Engineer: The target is an AbrB/MazE/SpoVT family DNA-binding domain-containing protein from Euryarchaeota, possibly just one domain of it. Its site is mostly strands and loops, and the binder is an antibody Fv, numbered sequentially along each chain.

Target: MEKQLKVRKNSTVEDGAVRLSTKLLEELGISAGDMIEVVNSHISKKMRVEELDWMSKKEIELNENEIKNLETKEKAYLTIRL

Starting design: VH: QVQLQESGPGLVKPSETLSLTCTVSGGSISSDDYYWGWIRQPPGKGLEWIGSIEDDGDADYNPSLKSRVTISVDTSKNQFSLKMNSMTAADTAVYYCARAARTPLKSNLYYSVLYFDYWGQGTLVTVSS VL: QSALTQPPSVSGAPGQRVAISCTGSSANPGLGKFVHWYQQLPRTAPKLLIYGNSERPSGVPDRFSGSQSGTSASLVITGLQPEDEADYFCQSWDPDDDAYVFGTGTKVTVL

Computed backbone of the complex, before any changes:
């Protein structure tokens, strides 16, 4: 299962992690702490899921280091694979 | 200071399309930090969010209005626009454009909750029966 | 349609304290946990009064304060002034509908 999500920078997300909404986790059948594949074009990285109740299902949050590692930016799109 | 001004017709016939434009001055519509919204208020009643748009054209809409609303942005003119189809008397309202921001607090609890920090003066749109 | 519930009106004498509640429902417990407040003077556009539950923009007097607990938020006006007579709206985001929602509005009357 693949899903495209809009990138938002958030410095409170830990290195190696992405933050997804609780609503999205429920839809995908995954839990906080799970490892998922995060993809930008030719770059792929396994990342740990953090969850947040008050977050849009259409968004993915990551810190600035991970934004740089994935060669992405605020408002761009990333793909997640289960 | 950022200023917003609504423009468009004040009278719309039933079943026709409303078209409004918001002109932004004193700042750029192109921004990573801001969103551009439309809110309406029927006379003597409360506020209803219609939708919001980012400078890249990515728009979100009130689910109750989504089927007949389109919001667009023209960054070269520093403007964003509202089109609302199939107008009825229930759509008579003051229409506001507004700038919105995400809460910049350390808590990520405010990340998805926009607030509208600058508003236009509003324009009354009457739908004649 | 979900709404943030506010009392229709509150009143107080000059110098008194009034409080306005803004409450989500048990059917939509996310609504009302993060609220902003707007003041609307007669025949004018709304003006941002409080954002992020309790933050005051520059130029807003400190007699306006906001707080949030559980699924409810509160706006408090101390030292009530005649110019505070206005409509007050809370606003939040509904995580179930992915929509911004304004409260039902409260008219403050200064006696």
């Amino acid at each position: 299962m693949e899903k495209q999500l809009k990138v938002r920078k958030n410095s409170t997300v830990e290195d190696g992690a992405v933050r997804l909404s609780t609503k999205l986790l429920e839809e995908l059948g995954i839990s906080a702490g799970d490892m998922i594949e995060v993809v930008n074009s030719h770059i792929s990285k396994k990342m740990r899921v953090e969850e947040l109740d008050w977050m849009s299902k259409k968004e993915i949050e990551l810190n600035e280091n991970e934004i740089k590692n994935l060669e992405t930016k605020e408002k761009a799109y990333l793909t997640i694979r289960l | 200071q950022v200023q917003l001004q609504e423009s468009g017709p004040g009278l719309v016939k039933p079943s026709e399309t409303l078209s409004l434009t918001c002109t932004v001055s004193g700042g750029s519509i192109s921004s990573d930090d801001y969103y551009w919204g439309w809110i309406r208020q029927p006379p003597g009643k409360g506020l209803e969010w219609i939708g919001s748009i980012e400078d890249d054209g990515d728009a979100d809409y009130n689910p109750s209005l989504k089927s007949r609303v389109t919001i667009s942005v023209d960054t070269s003119k520093n403007q964003f626009s509202l089109k609302m189809n199939s107008m009825t008397a229930a759509d008579t309202a003051v229409y506001y454009c507004a700038r919105a921001a995400r809460t910049p607090l350390k808590s990520n609890l405010y990340y998805s909750v926009l607030y509208f920090d600058y508003w236009g003066q509003g324009t009354l749109v009457t739908v004649s029966s | 349609q979900s709404a943030l519930t506010q009392p229709p009106s509150v009143s107080g004498a000059p110098g008194q304290r009034v409080a306005i509640s803004c409450t989500g429902s048990s059917a939509n417990p996310g609504l009302g946990k993060f609220v902003h407040w707007y003041q609307q003077l007669p025949r004018t556009a709304p003006k941002l009064l409080i954002y992020g539950n309790s933050e005051r923009p520059s130029g807003v007097p400190d007699r306006f304060s906001g707080s949030q607990s559980g699924t409810s938020a509160s706006l408090v006006i101390t030292g009530l002034q005649p110019e505070d007579e206005a409509d007050y709206f809370c606003q939040s985001w509904d995580p179930d509908d992915d929509a911004y929602v304004f409260g039902t509005g409260t008219k403050v009357t200064v006696l």

Analyst: The structures are model-generated and the effects on binding predicted from them, so nothing is measured. At the start, acidic heavy-chain residues pair with target Lys6, Arg8, Lys58 and Lys75, while the light chain gathers around target Trp54.

Engineer: Heavy Asp60 forms a salt bridge with target Lys58. Does Asp60Ser leave binding intact?

Analyst: Yes, predicted binding is essentially untouched. Serine only grazes that lysine, so the bridge seems dispensable. The starting sequence remains the working design.

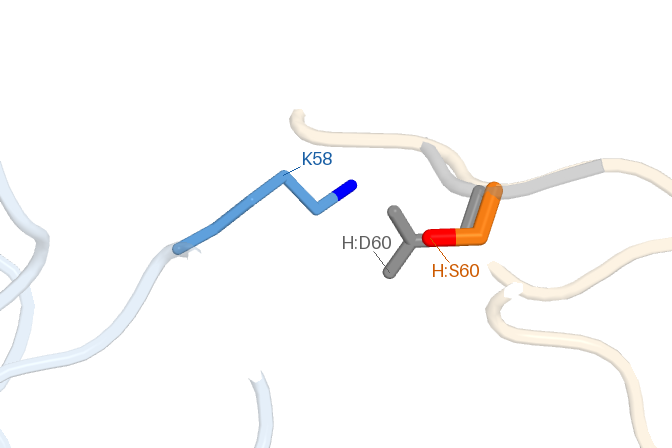
Heavy Asp60Ser beside target Lys58, with the old side chain gray, the new one orange and the target blue. In every panel, a dashed line is a polar contact in that particular model; a bond that most other predictions lack is treated as absent in the text.

Engineer: Light Gly30 brushes target Trp54, and light Phe34 rests against it. How does Gly30Asp with Phe34Trp compare with the working design?

Analyst: It outperforms it in the predictions and takes its place. Both new residues lie against target Trp54, light Lys33 loses that contact, and light Pro95 gains one with target Lys23. This candidate alone cannot show which mutation helps.

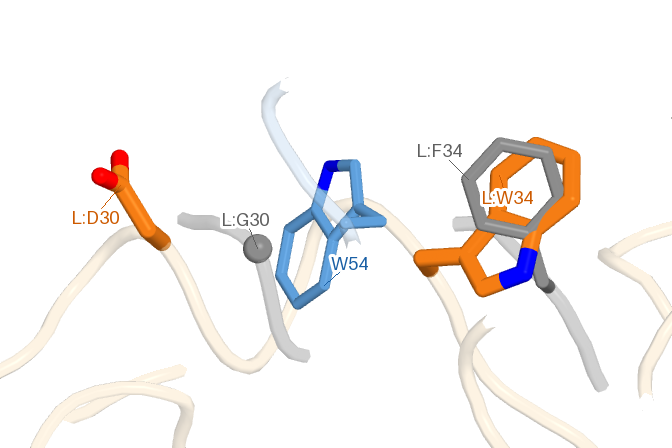
Light Gly30Asp and Phe34Trp with target Trp54.

Engineer: Heavy Asp56 pairs with target Lys6, and heavy Tyr111 contacts target Glu61. Is Asp56Ser with Tyr111Phe an improvement?

Analyst: No, a predicted regression. Ser56 has no stable partner, Phe111 only skims target Leu52 and Trp54, and light Pro95 leaves target Lys23. The missing charge or the missing hydroxyl could be responsible.

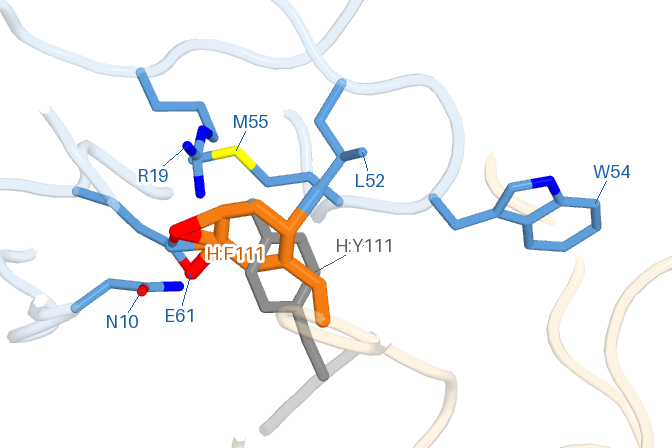
Heavy Tyr111Phe among target Leu52, Trp54, Glu61 and neighbors.

Engineer: Does heavy Asp60Trp, replacing the partner of target Lys58, leave binding intact?

Analyst: No, it greatly impairs predicted binding, and no reliable pose emerges. Since serine is tolerated here, bulk is a likelier cause than lost charge.

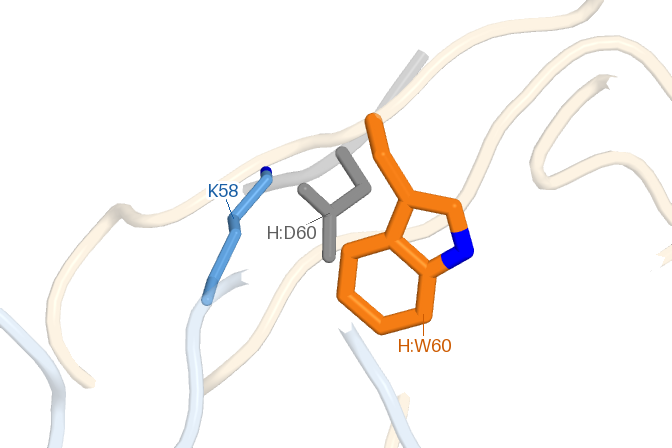
Heavy Asp60Trp with target Lys58.

Engineer: Light Trp34 lies against target Trp54. How does the reversal, Trp34Phe, compare?

Analyst: It is predicted to bind better and becomes the working design. Phenylalanine keeps the contact and light Lys33 returns to target Trp54, perhaps because the smaller ring leaves room. Only light Gly30Asp now differs from the start, so it earns credit for the net gain.

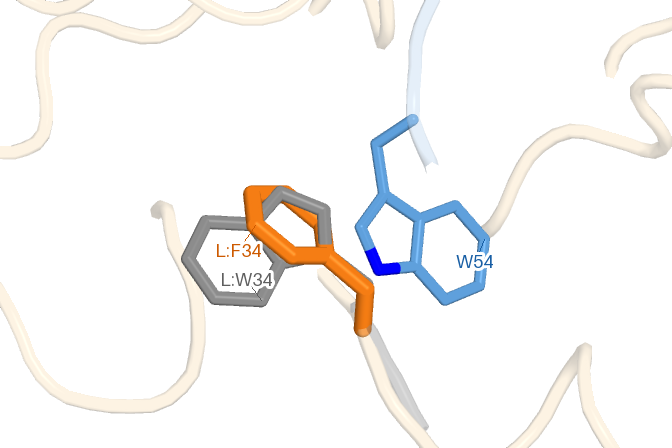
Light Trp34Phe with target Trp54.

Engineer: Heavy Ser112 hydrogen-bonds to target Glu59 and the backbone of target Trp54 and Ser56, and contacts target Met55. Heavy Val113 touches target Trp54. Is Ser112Tyr with Val113Ser an improvement?

Analyst: No, computed binding falls. Tyr112 bonds to target Glu61 instead, and Ser113 makes no lasting contact. New contacts elsewhere, with target Glu74 and Leu52, apparently cannot replace the hold on the target's Trp54 loop.

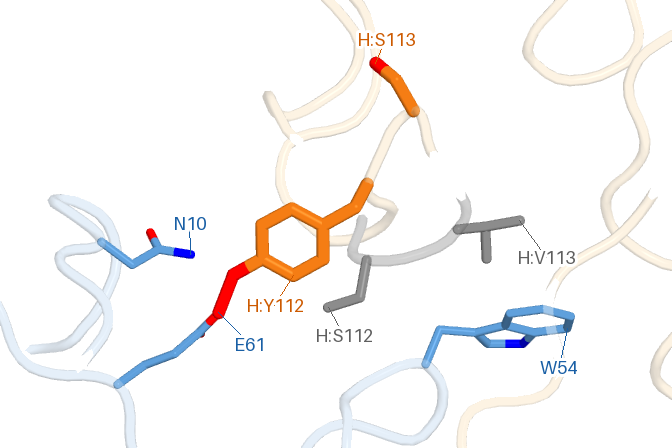
Heavy Ser112Tyr and Val113Ser with target Asn10, Trp54 and Glu61, the old binder overlaid on the new pose.

Engineer: Heavy Leu109 grazes target Thr12 and Arg19. Does binding survive Leu109Tyr?

Analyst: No, it is predicted to suffer badly, with no dependable pose. A large ring may not fit, though such faint original contacts explain little.

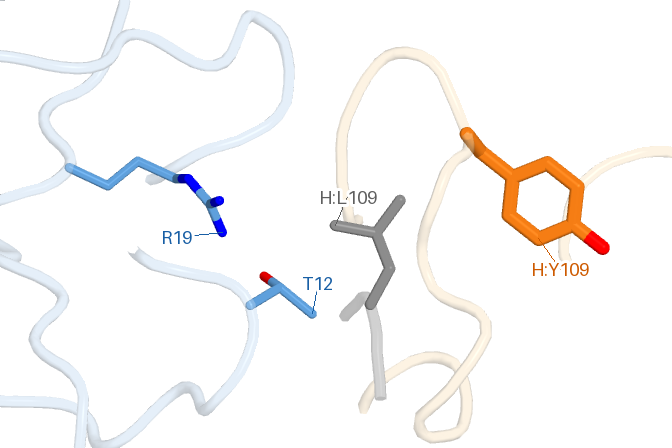
Heavy Leu109Tyr overlaid on the earlier pose, near target Thr12 and Arg19.

Engineer: Light Asn28 has no consistent contact with the target. How does Asn28Tyr compare with the working design?

Analyst: It falls short in predicted affinity. Tyrosine finds no partner either, and light Lys33 loses target Trp54. The effect may be indirect, through the shape of the light-chain loop.

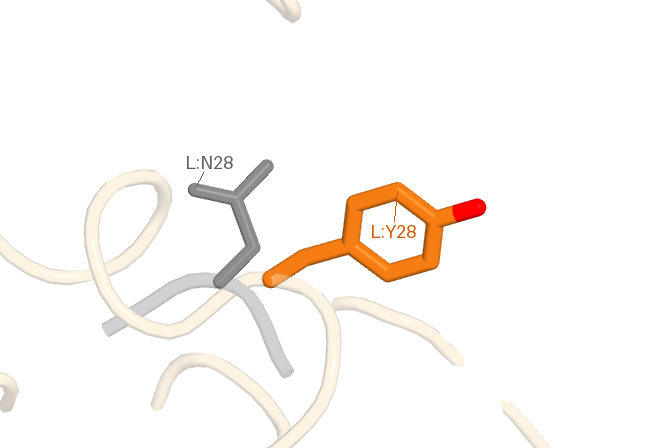
Light Asn28Tyr, with no target residue near enough to draw.

Engineer: Light Phe34 sits against target Trp54, and light Pro95 against target Lys23. Is Phe34Leu with Pro95Glu an improvement?

Analyst: No, a large predicted regression, and the pose is uncertain. Losing either the aromatic face or proline's rigidity might loosen the fit around target Trp54.

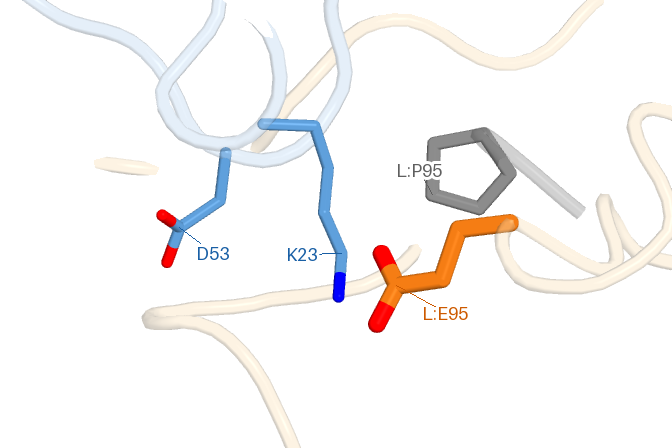
Light Pro95Glu overlaid on the earlier pose, near target Lys23 and Asp53.

Engineer: Heavy Asp58 pairs with target Lys6 and hydrogen-bonds to target Tyr77, while light Asp30 now just brushes target Trp54. Does heavy Asp58Leu with light Asp30Gly preserve binding?

Analyst: No, modelled binding drops sharply. Leucine touches target Lys6 but makes neither polar bond, and glycine still brushes target Trp54. A contact with target Leu52 and backbone bonds with target Trp54 and Lys57 also disappear. Both mutations probably cost something, since the second undoes an earlier gain.

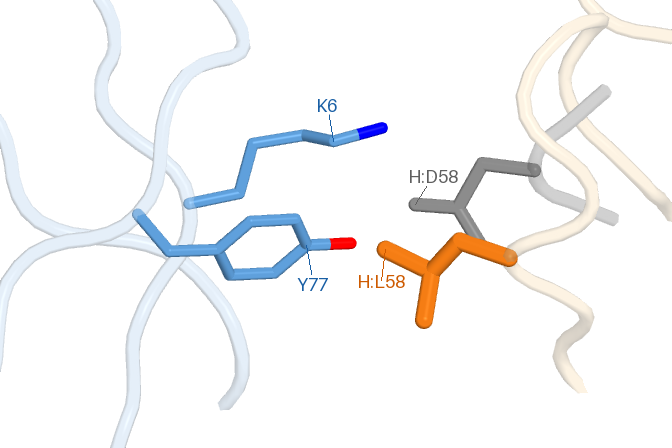
Heavy Asp58Leu with target Lys6 and Tyr77.

Engineer: Heavy Ser112 bonds to the target's Trp54 loop, and light Pro95 meets target Lys23. How does Ser112Pro with Pro95Ala compare?

Analyst: It falls far short in the predictions. Pro112 contacts target Trp54 and Met55 without hydrogen bonds, Ala95 hardly reaches target Lys23 and Lys57, and heavy Tyr111 leaves target Leu52. Proline lacks serine's hydroxyl and backbone NH, a plausible cause, though the alanine may contribute.

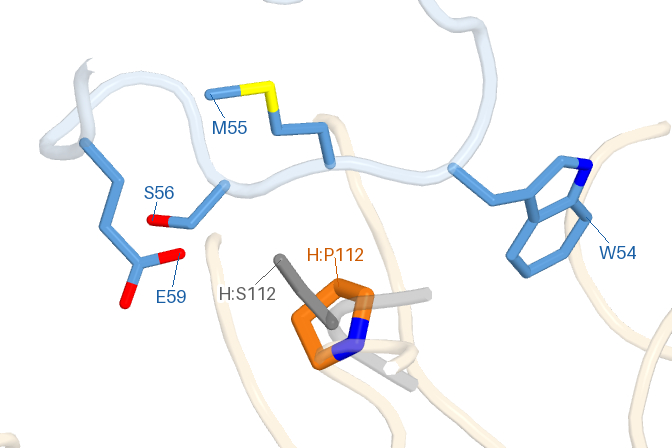
Heavy Ser112Pro with target Trp54, Met55, Ser56 and Glu59.

Engineer: Heavy Arg102 sits near another positive charge, target Arg8. Is Arg102His an improvement?

Analyst: No, a large computed regression, without a trustworthy pose. The apparent repulsion does not explain that. Arginine pairs with target Glu74 in the starting design, so its reach toward nearby acids may matter.

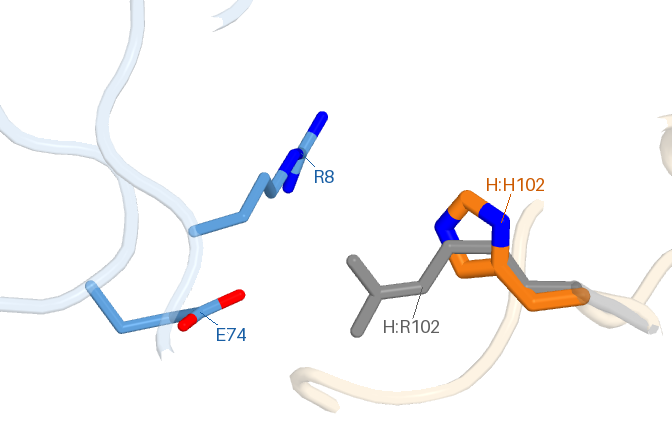
Heavy Arg102His overlaid on the earlier pose, near target Arg8 and Glu74.

Engineer: Heavy Asp32 and Asp55 both pair with target Lys75, and the former also touches target Glu74. Does Asp32Thr with Asp55Glu leave binding intact?

Analyst: No, predicted binding is much weaker. Thr32 scarcely meets target Lys75, although Glu55 keeps its bridge and heavy Glu54 adds one. Hydrogen bonds to target Lys75 and Tyr77 vanish, as does heavy Tyr111's contact with target Trp54. This suggests that the placement of the acids matters as well as their charge.

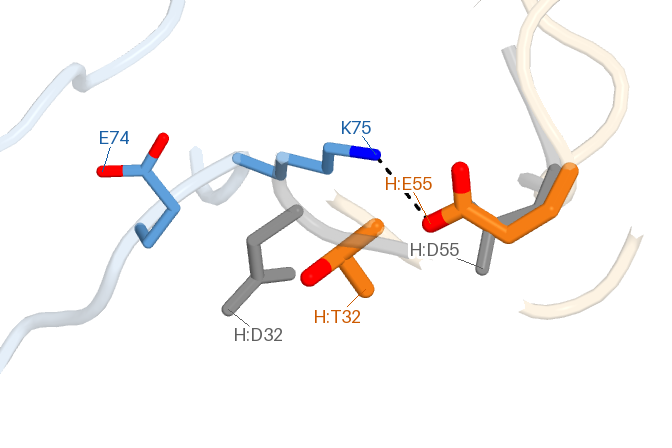
Heavy Asp32Thr and Asp55Glu with target Glu74 and Lys75.

Engineer: Heavy Glu54 bridges target Lys6 and Arg8, and light Trp93 covers target Trp54, Met55 and Ser56. How does heavy Glu54Asp with light Trp93Ile compare?

Analyst: Its expected affinity is far lower, and it has no convincing pose. The shorter acid may not reach, or isoleucine may cover too little of the loop; the two cannot be separated here.

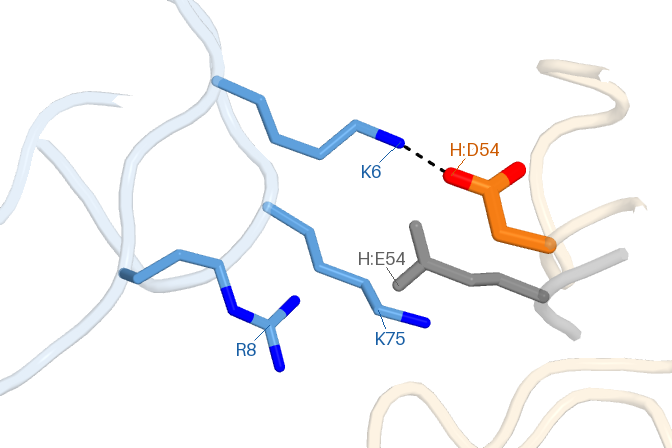
Heavy Glu54Asp with target Lys6, Arg8 and Lys75.

Engineer: Heavy Asp58 links target Lys6 and Tyr77. Is Asp58Ser alone an improvement?

Analyst: No, a severe predicted regression, with the pose unresolved. Together with the leucine candidate, this suggests the position needs a carboxylate that serves both partners.

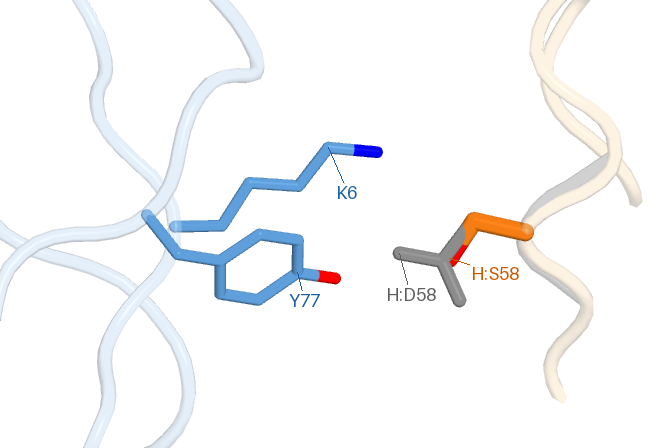
Heavy Asp58Ser overlaid on the earlier pose, near target Lys6 and Tyr77.

Engineer: Heavy Ser112 bonds to the target's Trp54 loop, and light Lys33 leans on that tryptophan. Does Ser112Arg with Lys33Glu preserve binding?

Analyst: No, it heavily impairs modelled binding and leaves no credible pose. Arginine may crowd the loop, or glutamate may be repelled by target Asp53.

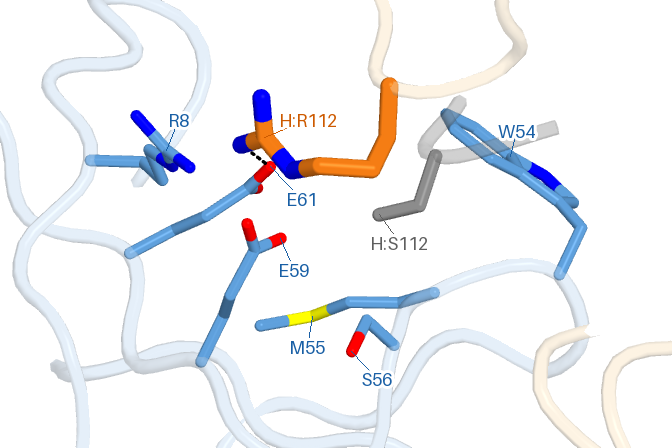
Heavy Ser112Arg among target Trp54, Met55, Ser56, Glu59 and neighbors.

Engineer: Heavy Leu109 skims target Thr12 and Arg19, and heavy Tyr110 skims target Asn10, Leu52 and Glu61. How does Leu109Pro with Tyr110Glu compare?

Analyst: It outperforms the working design in the predictions and replaces it. Both new residues make backbone hydrogen bonds with target Asn10, while Pro109 rests on target Thr12 and Glu110 on target Leu52. Heavy Tyr111 and light Lys33 engage target Asp53, and light Pro95 meets target Trp54. Heavy Ser112 gives up its bonds to the target backbone and its contact with target Met55. The heavy loop seems to settle differently, but neither mutation can be credited alone.

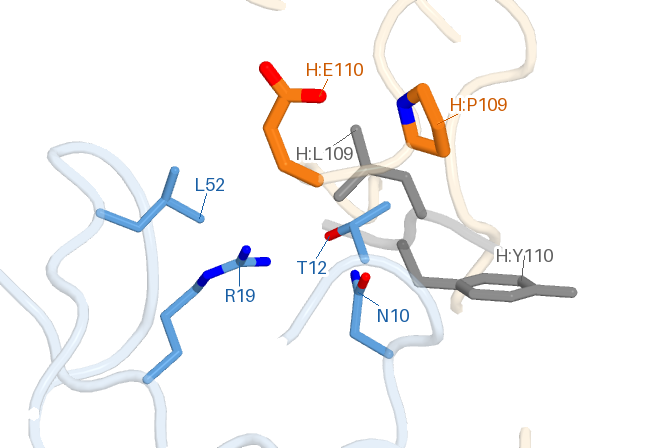
Heavy Leu109Pro and Tyr110Glu with target Asn10, Thr12, Arg19 and Leu52, the old binder overlaid on the new pose.

Engineer: Which design is best overall?

Analyst: That one, carrying light Gly30Asp and heavy Leu109Pro and Tyr110Glu. It is predicted to bind far better than the start, with a confidently modelled interface.

Final design: VH: QVQLQESGPGLVKPSETLSLTCTVSGGSISSDDYYWGWIRQPPGKGLEWIGSIEDDGDADYNPSLKSRVTISVDTSKNQFSLKMNSMTAADTAVYYCARAARTPLKSNPEYSVLYFDYWGQGTLVTVSS VL: QSALTQPPSVSGAPGQRVAISCTGSSANPDLGKFVHWYQQLPRTAPKLLIYGNSERPSGVPDRFSGSQSGTSASLVITGLQPEDEADYFCQSWDPDDDAYVFGTGTKVTVL

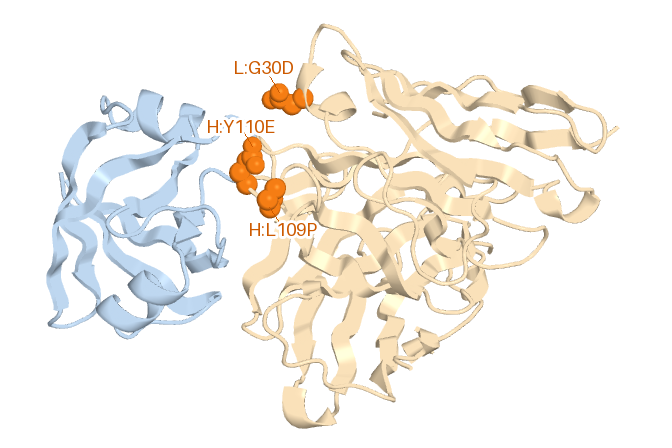
The final complex, target pale blue and binder pale orange, with side chains changed from the start as orange spheres.

Engineer: What does this target want from a binder?

Analyst: The predictions favor well-placed acids facing its basic strands: heavy Glu54, Asp56 and Asp58 around target Lys6 and Arg8, and heavy Asp55 at target Lys75. Of these, only Asp58 has its importance shown by a single mutation. They also favor keeping heavy Arg102, which ends up paired with target Glu61 despite the nearby like charge.

Around target Trp54, they favor light Asp30, and phenylalanine over tryptophan at light 34, alongside light Lys33, Trp93 and Pro95. Heavy Pro109 and Glu110 together extend the interface to target Asn10 and Thr12.

They disfavor bulky rings at heavy 60 and 109 or light 28, and removal of the acid at heavy 58. Every candidate replacing heavy Ser112 also fares worse, though always with a second mutation, so a small hydrogen-bonding side chain is the safer choice there.